Side-chain swaps in an antibody Fv modelled against a Paenibacillus acyl carrier protein

Target, acyl carrier protein from Paenibacillus: MEIDERIKPCITGIFRHRIEVDEQTNLLKVGVDSINFIRIVVALEEEFDIEIMDAAVKLDNFTSLPRIRSLIAGYLEQRGAGNE

Starting Fv, numbered sequentially along each chain: VH: EVQLQESGPSLVKPSQTLSLTCSVTGDPSRKQAWSWIRKFPGNKLEYMGYILYRGITDYHPSLKSRISITRDTSKNQHYLQLSSVTTEDTATYYCANLQDDYWGEGTLVTVSA VL: DIVLTQSPATLSVTPGDSVSLSCRASQSVSYSLHWYQQKSHESPRLLIKYASERMSGIPSRFSGSGSGTDFTLSINSVETEDFGMYFCQQSLSIPLTFGGGTKLEIK

Modelled complex:
């Protein structure tokens, strides 16, 4: 399953209204902020069964689909390589 | 329903550390952010800082050298410590969850010799 | 820090009047601007989140509008229970900041 198709609902699901998310979407302009981005973090951790490290839990890492994809891909790569 | 309750001394002497507890009941989500906010005489509100569910904190820059926010997840409690207080720290202190609009009743702390 | 400037500082009205309260941000906060009401001896109560989303249980006479730097809370036909303090609060940037408040009082 394409990773983006799993990421997008974790973003859009925190809003009561419909938003569109693509490669160019600035999430700050559609309503992601310092309060609600935590809901995105929680949703991503649950969807991918990961624990995002403390240093990465900051708004700047959740302002676009590419940034979130890069973060998640790194954790999935570690899981495959480190198989704990 | 989620309920928040602040507790701690209502009177603190200058230069001491103000210590408050926020107790959370009502089966809150374990993945929340908890804030401390104070209201000064004259109705001015100040965000002091928050603690995230994993212990990550953020503090208002003006308080950074004197503030500590900590938690005990097994007790569903969060703690505020503010060191080296002066009379200018006299305020009503609230704990809150701003994501879901939960606020404690507030506790007045007076700093006086 | 993002400074929120509320005006007027005090608004004296008769019940039944319609009013607008202003909140101006020192830089864009997009839609991350919220309105609280605080009555004497009570905790703050969220009325409107994200500029225009009225919270459950808040009367329809309250509405919010704006984005970026200029925001308005409107109260159509003020009722006696509406008197008190109103604060705006931004959540785009840490530290979270509040406006200085508008006191809505009876004329």
């Amino acid at each position: 399953m394409e990773i983006d198709e799993r990421i997008k609902p974790c973003i859009t699901g925190i809003f009561r209204h419909r938003i569109e998310v693509d490669e160019q979407t600035n999430l700050l302009k559609v309503g992601v902020d310092s309060i609600n981005f935590i809901r995105i973090v929680v949703a991503l951790e649950e969807e991918f069964d990961i624990e995002i490290m403390d240093a990465a839990v900051k708004l700047d890492n959740f302002t676009s689909l590419p940034r979130i994809r890069s973060l998640i891909a790194g954790y999935l790569e570690q899981r495959g390589a480190g198989n704990e | 329903e989620v309920q928040l309750q602040e507790s701690g001394p209502s009177l603190v002497k200058p230069s001491q550390t103000l210590s408050l507890t926020c107790s959370v009941t009502g089966d809150p989500s374990r993945k929340q952010a908890w804030s401390w906010i104070r209201k000064f005489p004259g109705n001015k509100l100040e965000y002091m800082g928050y603690i995230l569910y994993r212990g990550i904190t953020d503090y208002h820059p003006s308080l950074k050298s004197r503030i500590s926010i900590t938690r005990d997840t097994s007790k569903n409690q969060h703690y505020l410590q503010l060191s080296s207080v002066t009379t200018e720290d006299t305020a009503t202190y609230y704990c809150a969850n701003l994501q879901d609009d939960y606020w404690g009743e507030g506790t007045l702390v007076t700093v006086s010799a | 820090d993002i400074v929120l400037t509320q005006s007027p500082a005090t608004l004296s009205v008769t019940p039944g009047d319609s009013v607008s309260l202003s909140c101006r941000a020192s830089q864009s906060v997009s839609y991350s601007l919220h309105w609280y009401q605080q009555k004497s001896h009570e905790s703050p109560r969220l009325l409107i989140k994200y500029a225009s989303e009225r919270m459950s249980g808040i009367p329809s006479r309250f509405s919010g509008s704006g984005s970026g730097t200029d925001f308005t809370l409107s109260i159509n036909s003020v009722e006696t229970e509406d008197f008190g303090m109103y604060f705006c609060q931004q959540s785009l940037s840490i530290p979270l900041t509040f406006g200085g408040g508008t006191k809505l009082e009876i004329k």

All structures and binding changes described here were computed predictions, not laboratory measurements.

Candidate 1. Heavy-chain Arg54Asp/light-chain Ile94Glu was predicted to weaken binding. In the starting design, which served as the template, Arg54 in CDR-H2 formed salt bridges with target Glu45, Glu51 and Asp54, while Ile94 in CDR-L3 lay against target Ser34. The candidate could not be placed reliably, so its contacts were unknown. An aspartate facing that acidic cluster would probably be repelled, although the swaps were not tested separately.

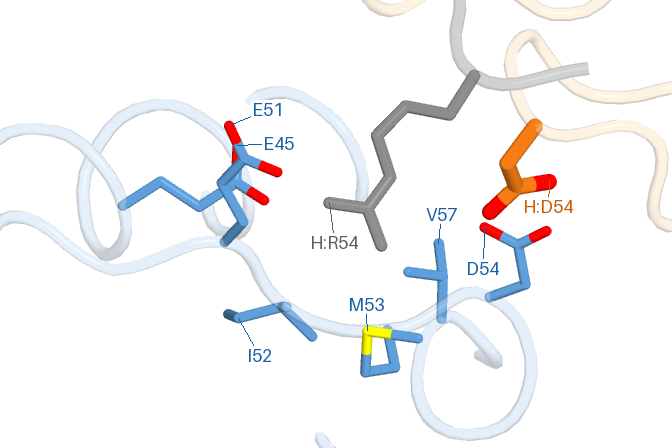
Heavy-chain Arg54Asp near target Glu45, Glu51 and Asp54, with the old side chain in gray, the new one in orange and target residues in blue. Dashes in these pictures mark polar contacts in a single prediction; the text follows the consensus of the predictions, so the two can differ.

Candidate 2. With light-chain Leu96Ala, computed binding went down. Leu96 in CDR-L3 had packed against target Ile35, whereas alanine made no consistent contact. A backbone hydrogen bond to target Ser34 also shifted from light-chain Leu92 to Ser91. A methyl group was probably too short to cover the hydrophobic Ile35.

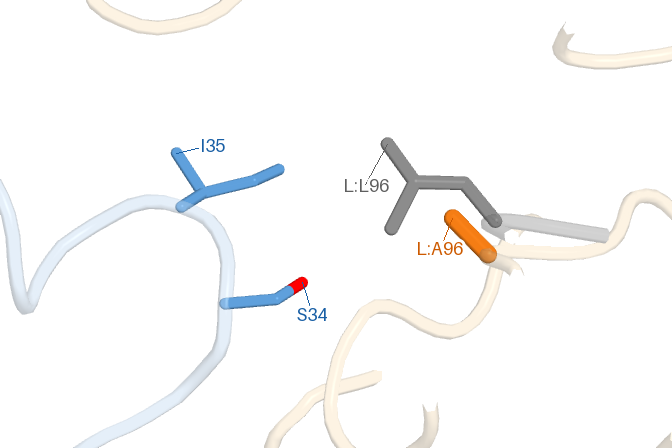
Light-chain Leu96Ala with target Ser34 and Ile35.

Candidate 3. Light-chain Ile94Leu scored above the template and replaced it. Both isomers rested against target Ser34, so the contacts did not explain the gain. Leucine branches farther from the backbone and may have fitted this part of CDR-L3 more comfortably.

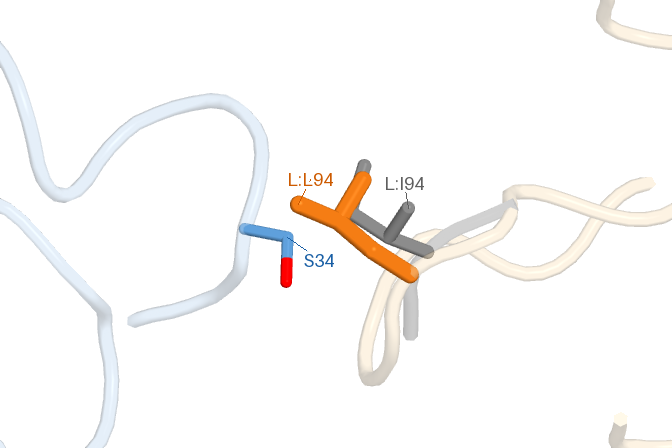
Light-chain Ile94Leu with target Ser34.

Candidate 4. The calculation disfavored light-chain Leu92Ser/Leu96Ile. Leu92 in CDR-L3 had packed against target Leu28 and hydrogen-bonded through its backbone to target Ser34; serine only grazed target Asp33, Ser34 and Leu59. Ile96 still met target Ile35. Losing the leucine-to-leucine contact was a plausible cost, though a poorer fit of Ile96 could not be excluded.

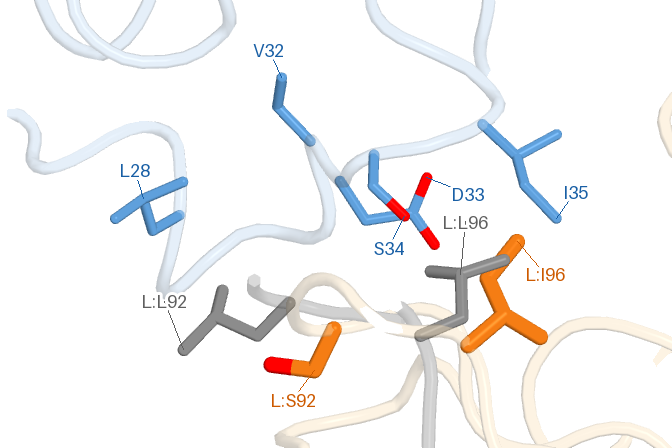
Light-chain Leu92Ser/Leu96Ile with target Leu28, Asp33, Ser34 and Ile35.

Candidate 5. Heavy-chain Arg54Tyr/light-chain Leu92Trp scored far below the template. No dependable binding arrangement emerged. Tyrosine could not supply the positive charge that Arg54 had offered the target's acidic cluster, and tryptophan may have been too bulky beside target Leu28. Either swap could have been responsible.

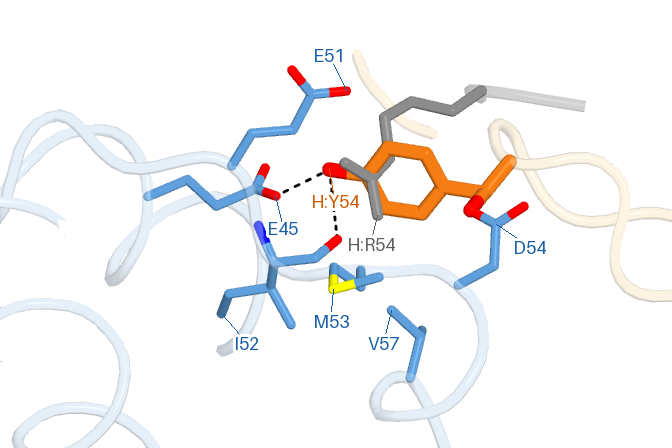
Heavy-chain Arg54Tyr with target Glu45, Glu51, Ile52 and Asp54.

Candidate 6. On introducing heavy-chain Tyr50Glu/Asp100Gln, the modelled interface deteriorated sharply. Tyr50 in CDR-H2 had lightly touched target Ser34 and Phe37, and Asp100 in CDR-H3 had formed a salt bridge with target Arg39. Neither replacement kept a stable contact. Besides the lost ion pair, exchanging an aromatic ring for a charge at the interface may have been costly.

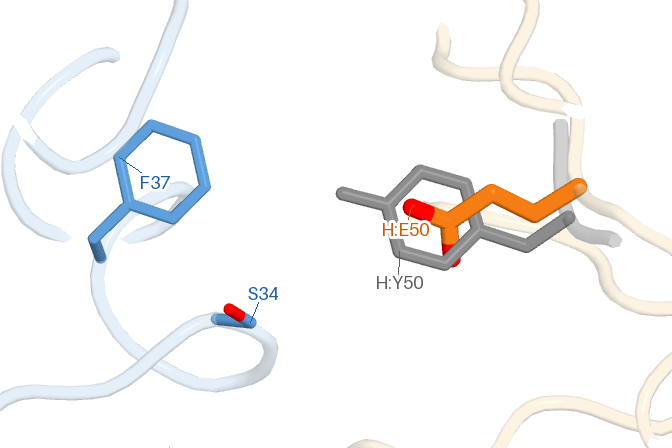
Heavy-chain Tyr50Glu with target Ser34 and Phe37.

Candidate 7. Heavy-chain Arg30Lys/Asp100Asn with light-chain Ser30Tyr was predicted to strengthen binding greatly, and became the template. In CDR-L1, Tyr30 packed against target Leu28 and Lys29, which serine had only skimmed. The heavy-chain swaps gave up salt bridges, from Arg30 to target Glu46 and from Asp100 to target Arg39, showing that these were dispensable in this combination. The added aromatic surface was the likeliest source of the gain, but it was not isolated.

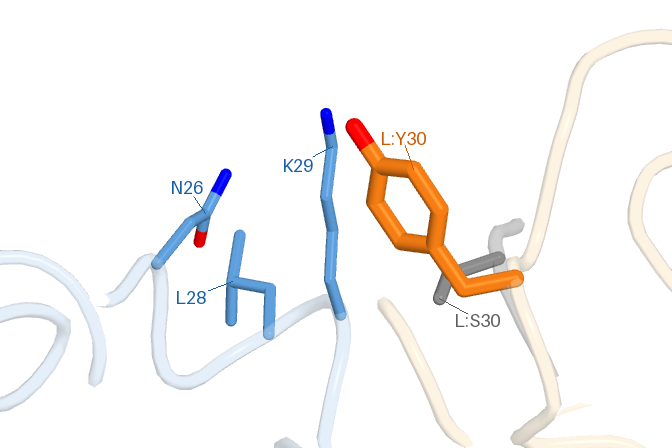
Light-chain Ser30Tyr with target Asn26, Leu28 and Lys29.

Candidate 8. Heavy-chain Asp101Gly left computed binding essentially unchanged, and the template was retained. Neither residue at this CDR-H3 position engaged the target consistently. Hydrogen bonds appeared from heavy-chain Tyr50 and Gln99 to the backbones of target Ser34 and Ile35, respectively, but brought no clear benefit.

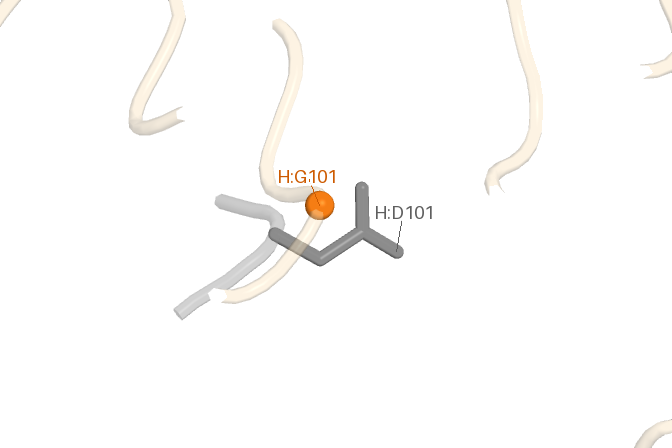
Heavy-chain Asp101Gly, with no target residue near enough to be drawn.

Candidate 9. Computed binding fell steeply with heavy-chain Leu52Ala/Leu98Val. Leu52 in CDR-H2 had packed against Ile38 on a target helix, and alanine no longer reached it. Val98 in CDR-H3 preserved the contact with target Ile35. This pointed to the lost hydrophobic cover of Ile38, without ruling out an effect of valine.

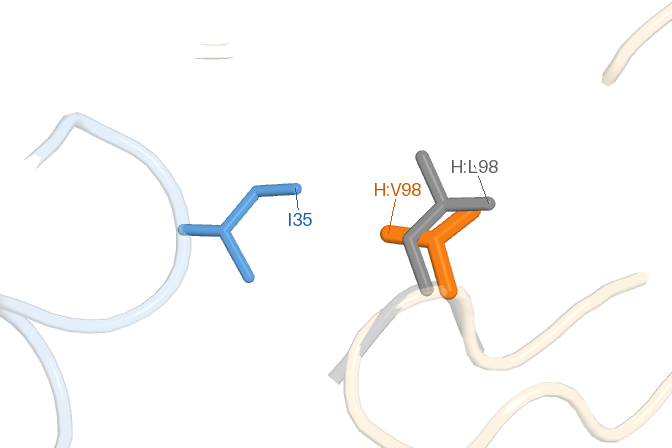
Heavy-chain Leu98Val with target Ile35.

Candidate 10. Heavy-chain Ile56Val scored about level with the template and was not adopted. Ile56 in CDR-H2 lay against target Asp54 and Val57, while the shorter valine reached only Asp54. The Val57 contact therefore seemed to contribute little.

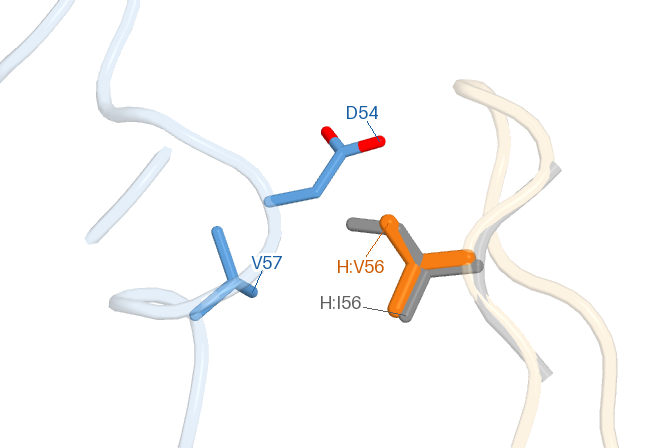
Heavy-chain Ile56Val with target Asp54 and Val57.

Candidate 11. Heavy-chain Asp101Gly/light-chain Tyr31Ser was favored by the calculation, and both swaps were carried forward. Tyr31 in CDR-L1 had only brushed target Lys29, and neither new residue held a target contact. Elsewhere, heavy-chain Lys30 and Lys31 gained packing against target Val42 and Arg39, respectively, and heavy-chain Tyr50 hydrogen-bonded to the target Ser34 backbone, while heavy-chain Leu98 loosened from target Ile35. Since Asp101Gly alone had been neutral, Tyr31Ser or the pairing probably helped, perhaps by letting the Fv settle differently.

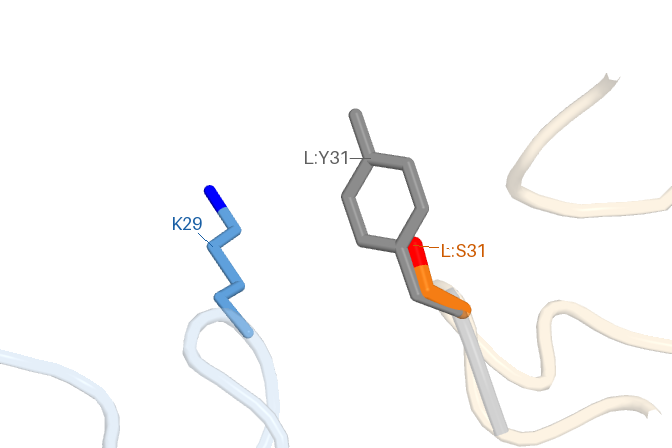
Light-chain Tyr31Ser with target Lys29.

Candidate 12. Heavy-chain Ile56Asp with light-chain Ser91Val/Leu96Ile was strongly disfavored by the calculation. Asp56 put a negative charge beside target Asp54. Val91 in CDR-L3 kept the backbone bond to target Ser34 but lacked the hydroxyl that had bonded to target Asp33, and Ile96 remained against target Ile35. The packing recently gained by heavy-chain Lys30 and Lys31 disappeared. Charge repulsion and the missing hydrogen bond may both have contributed.

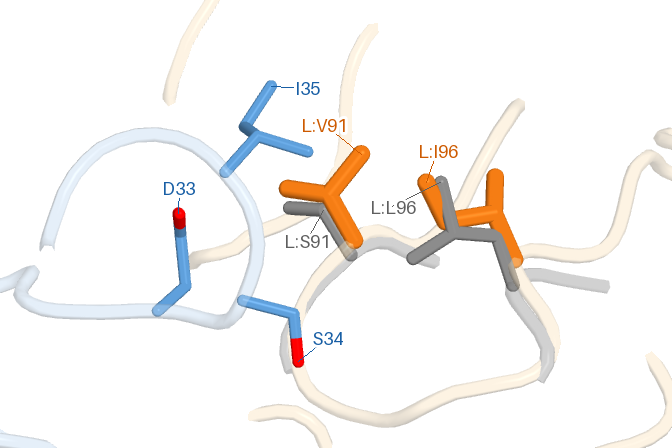
Light-chain Ser91Val/Leu96Ile with target Asp33, Ser34 and Ile35.

Candidate 13. For light-chain Tyr50Gly/Leu92Gln/Ser93Asn, computed binding went down. Tyr50 in CDR-L2 had packed against target Asp33 and hydrogen-bonded to it and to target Asn36; glycine did neither. Gln92 retained the backbone bond to target Ser34 but lost the packing against target Leu28, and position 93 stayed marginal. The loss of the tyrosine and leucine contacts seemed the most likely cause.

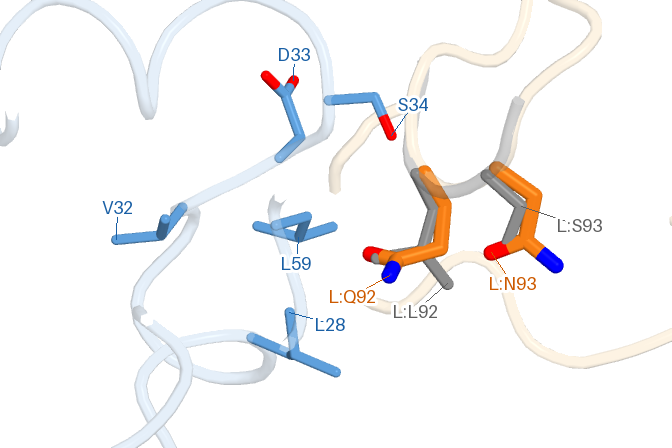
Light-chain Leu92Gln/Ser93Asn with target Leu28, Asp33 and Ser34.

Candidate 14. Heavy-chain Ile56Lys/light-chain Leu96Gln was predicted to weaken binding substantially. Lys56 still lay against target Asp54 and Val57, but formed no salt bridge. Gln96 stayed against target Ile35 and added a hydrogen bond to target Ser34, while heavy-chain Lys30, Lys31 and Tyr50 lost their recently gained contacts. Burying polar groups where aliphatic side chains had sat may have cost more than the new bond returned.

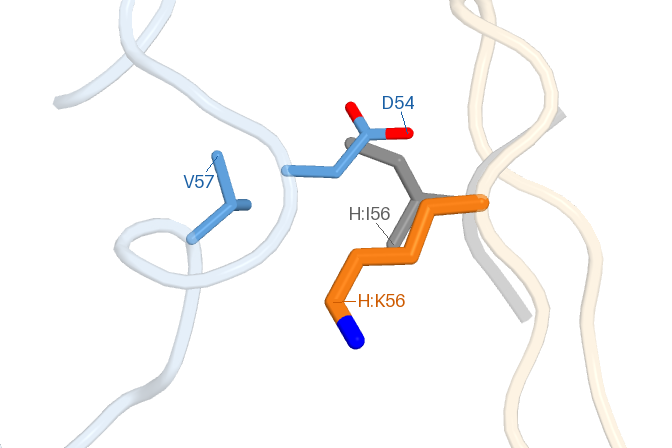
Heavy-chain Ile56Lys with target Asp54 and Val57.

Candidate 15. The modelled interface deteriorated markedly with heavy-chain Leu98Asn/light-chain Leu94Ala. Asn98, like the leucine before it, made only glancing contact with target Ile35, and Ala94 largely withdrew from target Ser34. Heavy-chain Lys30, Lys31 and Tyr50 again lost contacts. Position 94 may have needed leucine's bulk, although a polar residue at 98 could also have unsettled CDR-H3.

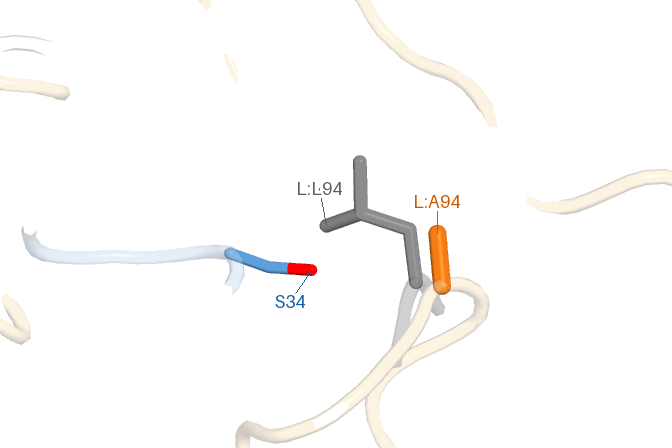
Light-chain Leu94Ala with target Ser34.

Candidate 16. Heavy-chain Ile56Asn/light-chain Ser91Arg scored below the template. Asn56 contacted target Asp54 but not Val57, a loss that had been harmless with valine. Arg91 kept its contacts with target Ser34 and Ile35, yet gave up the hydrogen bond to target Asp33 and formed no salt bridge in its place. Heavy-chain Lys31 did gain an ion pair with target Glu46. Arginine may have been too long to engage Asp33, and asparagine's polarity may also have mattered.

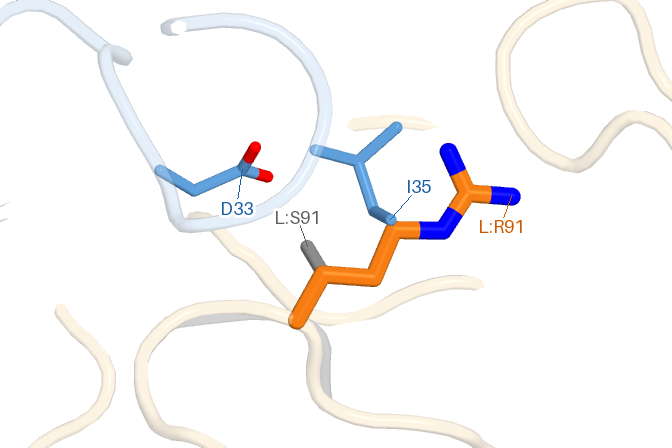
Light-chain Ser91Arg with target Asp33 and Ile35.

Candidate 17. Light-chain Tyr50Arg/Ser91Leu/Leu96Met lowered computed binding by a wide margin. Arg50 hydrogen-bonded to the backbone of target Gly31 instead of to target Asp33 and Asn36. Leu91 packed against Asp33 without bonding to it, and Met96 maintained contact with target Ile35. The Asp33 carboxylate was thus probably left short of partners beside a new nonpolar neighbor.

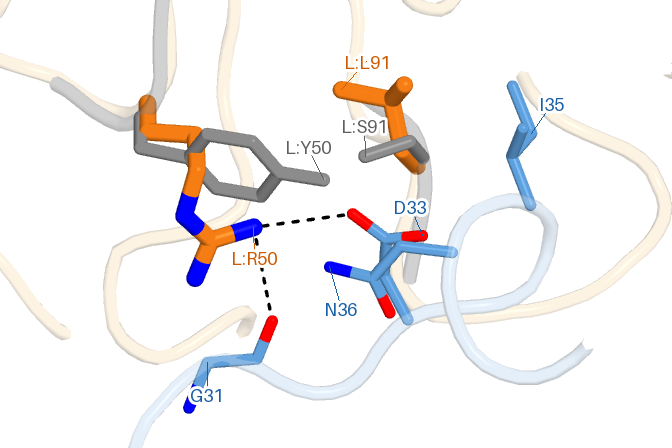
Light-chain Tyr50Arg/Ser91Leu with target Gly31, Asp33, Ile35 and Asn36.

Candidate 18. Heavy-chain Gln32Ile with light-chain Ser32Gln/Leu96Ile scored far below the template. In CDR-H1, Ile32 lost a faint contact with target Arg39. In CDR-L1, the longer Gln32 hydrogen-bonded to the backbones of target Leu28 and Val32 rather than to target Asp33, as serine had. Ile96 still met target Ile35. The result again suggested that Asp33 needed its hydroxyl partners, though Leu96Ile had appeared only in disfavored candidates and might have shared the cost.

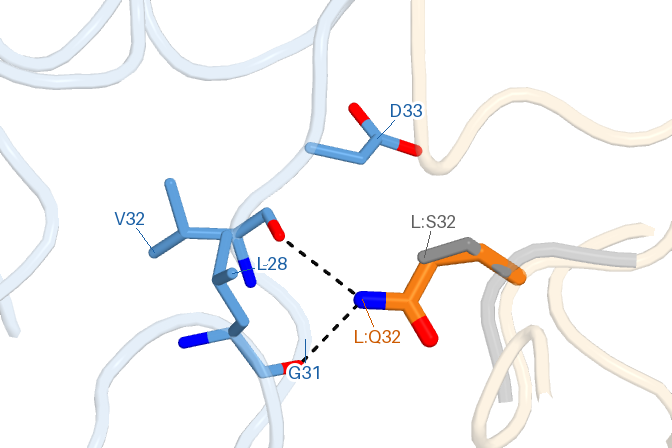
Light-chain Ser32Gln with target Leu28, Gly31, Val32 and Asp33.

The best design overall was candidate 11, which carried heavy-chain Arg30Lys/Asp100Asn/Asp101Gly and light-chain Ser30Tyr/Tyr31Ser/Ile94Leu. Its interface was modelled with confidence, and its predicted binding was far stronger than that of the starting Fv.

Final Fv: VH: EVQLQESGPSLVKPSQTLSLTCSVTGDPSKKQAWSWIRKFPGNKLEYMGYILYRGITDYHPSLKSRISITRDTSKNQHYLQLSSVTTEDTATYYCANLQNGYWGEGTLVTVSA VL: DIVLTQSPATLSVTPGDSVSLSCRASQSVYSSLHWYQQKSHESPRLLIKYASERMSGIPSRFSGSGSGTDFTLSINSVETEDFGMYFCQQSLSLPLTFGGGTKLEIK

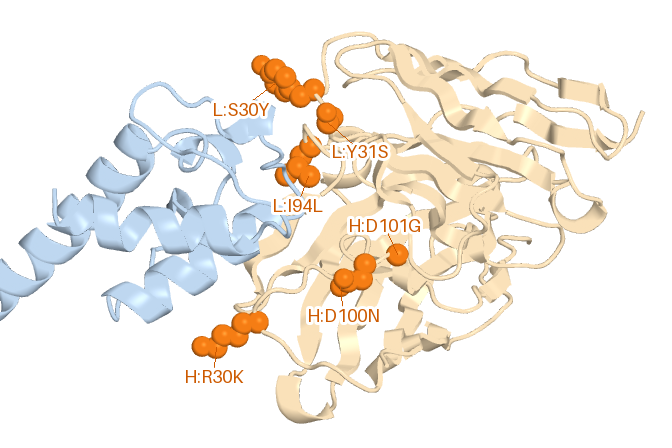
The final complex, with the target in pale blue, the Fv in pale orange and side chains that differ from the start as orange spheres.

Taken together, the predictions favored close recognition of the target loop from Asp33 to Ile35. Hydroxyl groups on light-chain Ser32, Tyr50 and Ser91 bonded to Asp33, and every candidate that replaced one was disfavored, always alongside other swaps. Light-chain Leu96 covered Ile35 and scored above alanine, while light-chain Leu94 scored above isoleucine beside Ser34.

Around this loop, the predictions favored sizeable nonpolar or aromatic side chains: light-chain Tyr30 and Leu92 at target Leu28, and heavy-chain Leu52 and Tyr53 at target Ile38, with Tyr53 also reaching Val42 and Glu45. The acidic cluster of target Glu45, Glu51 and Asp54 appeared to call for a positive charge, supplied by heavy-chain Arg54, with isoleucine or valine nearby at heavy-chain position 56. Salt bridges to target Arg39 and Glu46 were not required.

The changes to avoid, by these calculations, were shortening the leucines that packed against the target, putting polar groups in their place, bringing negative charge to the acidic cluster, and trading the hydroxyls around Asp33 for other side chains, even positively charged ones.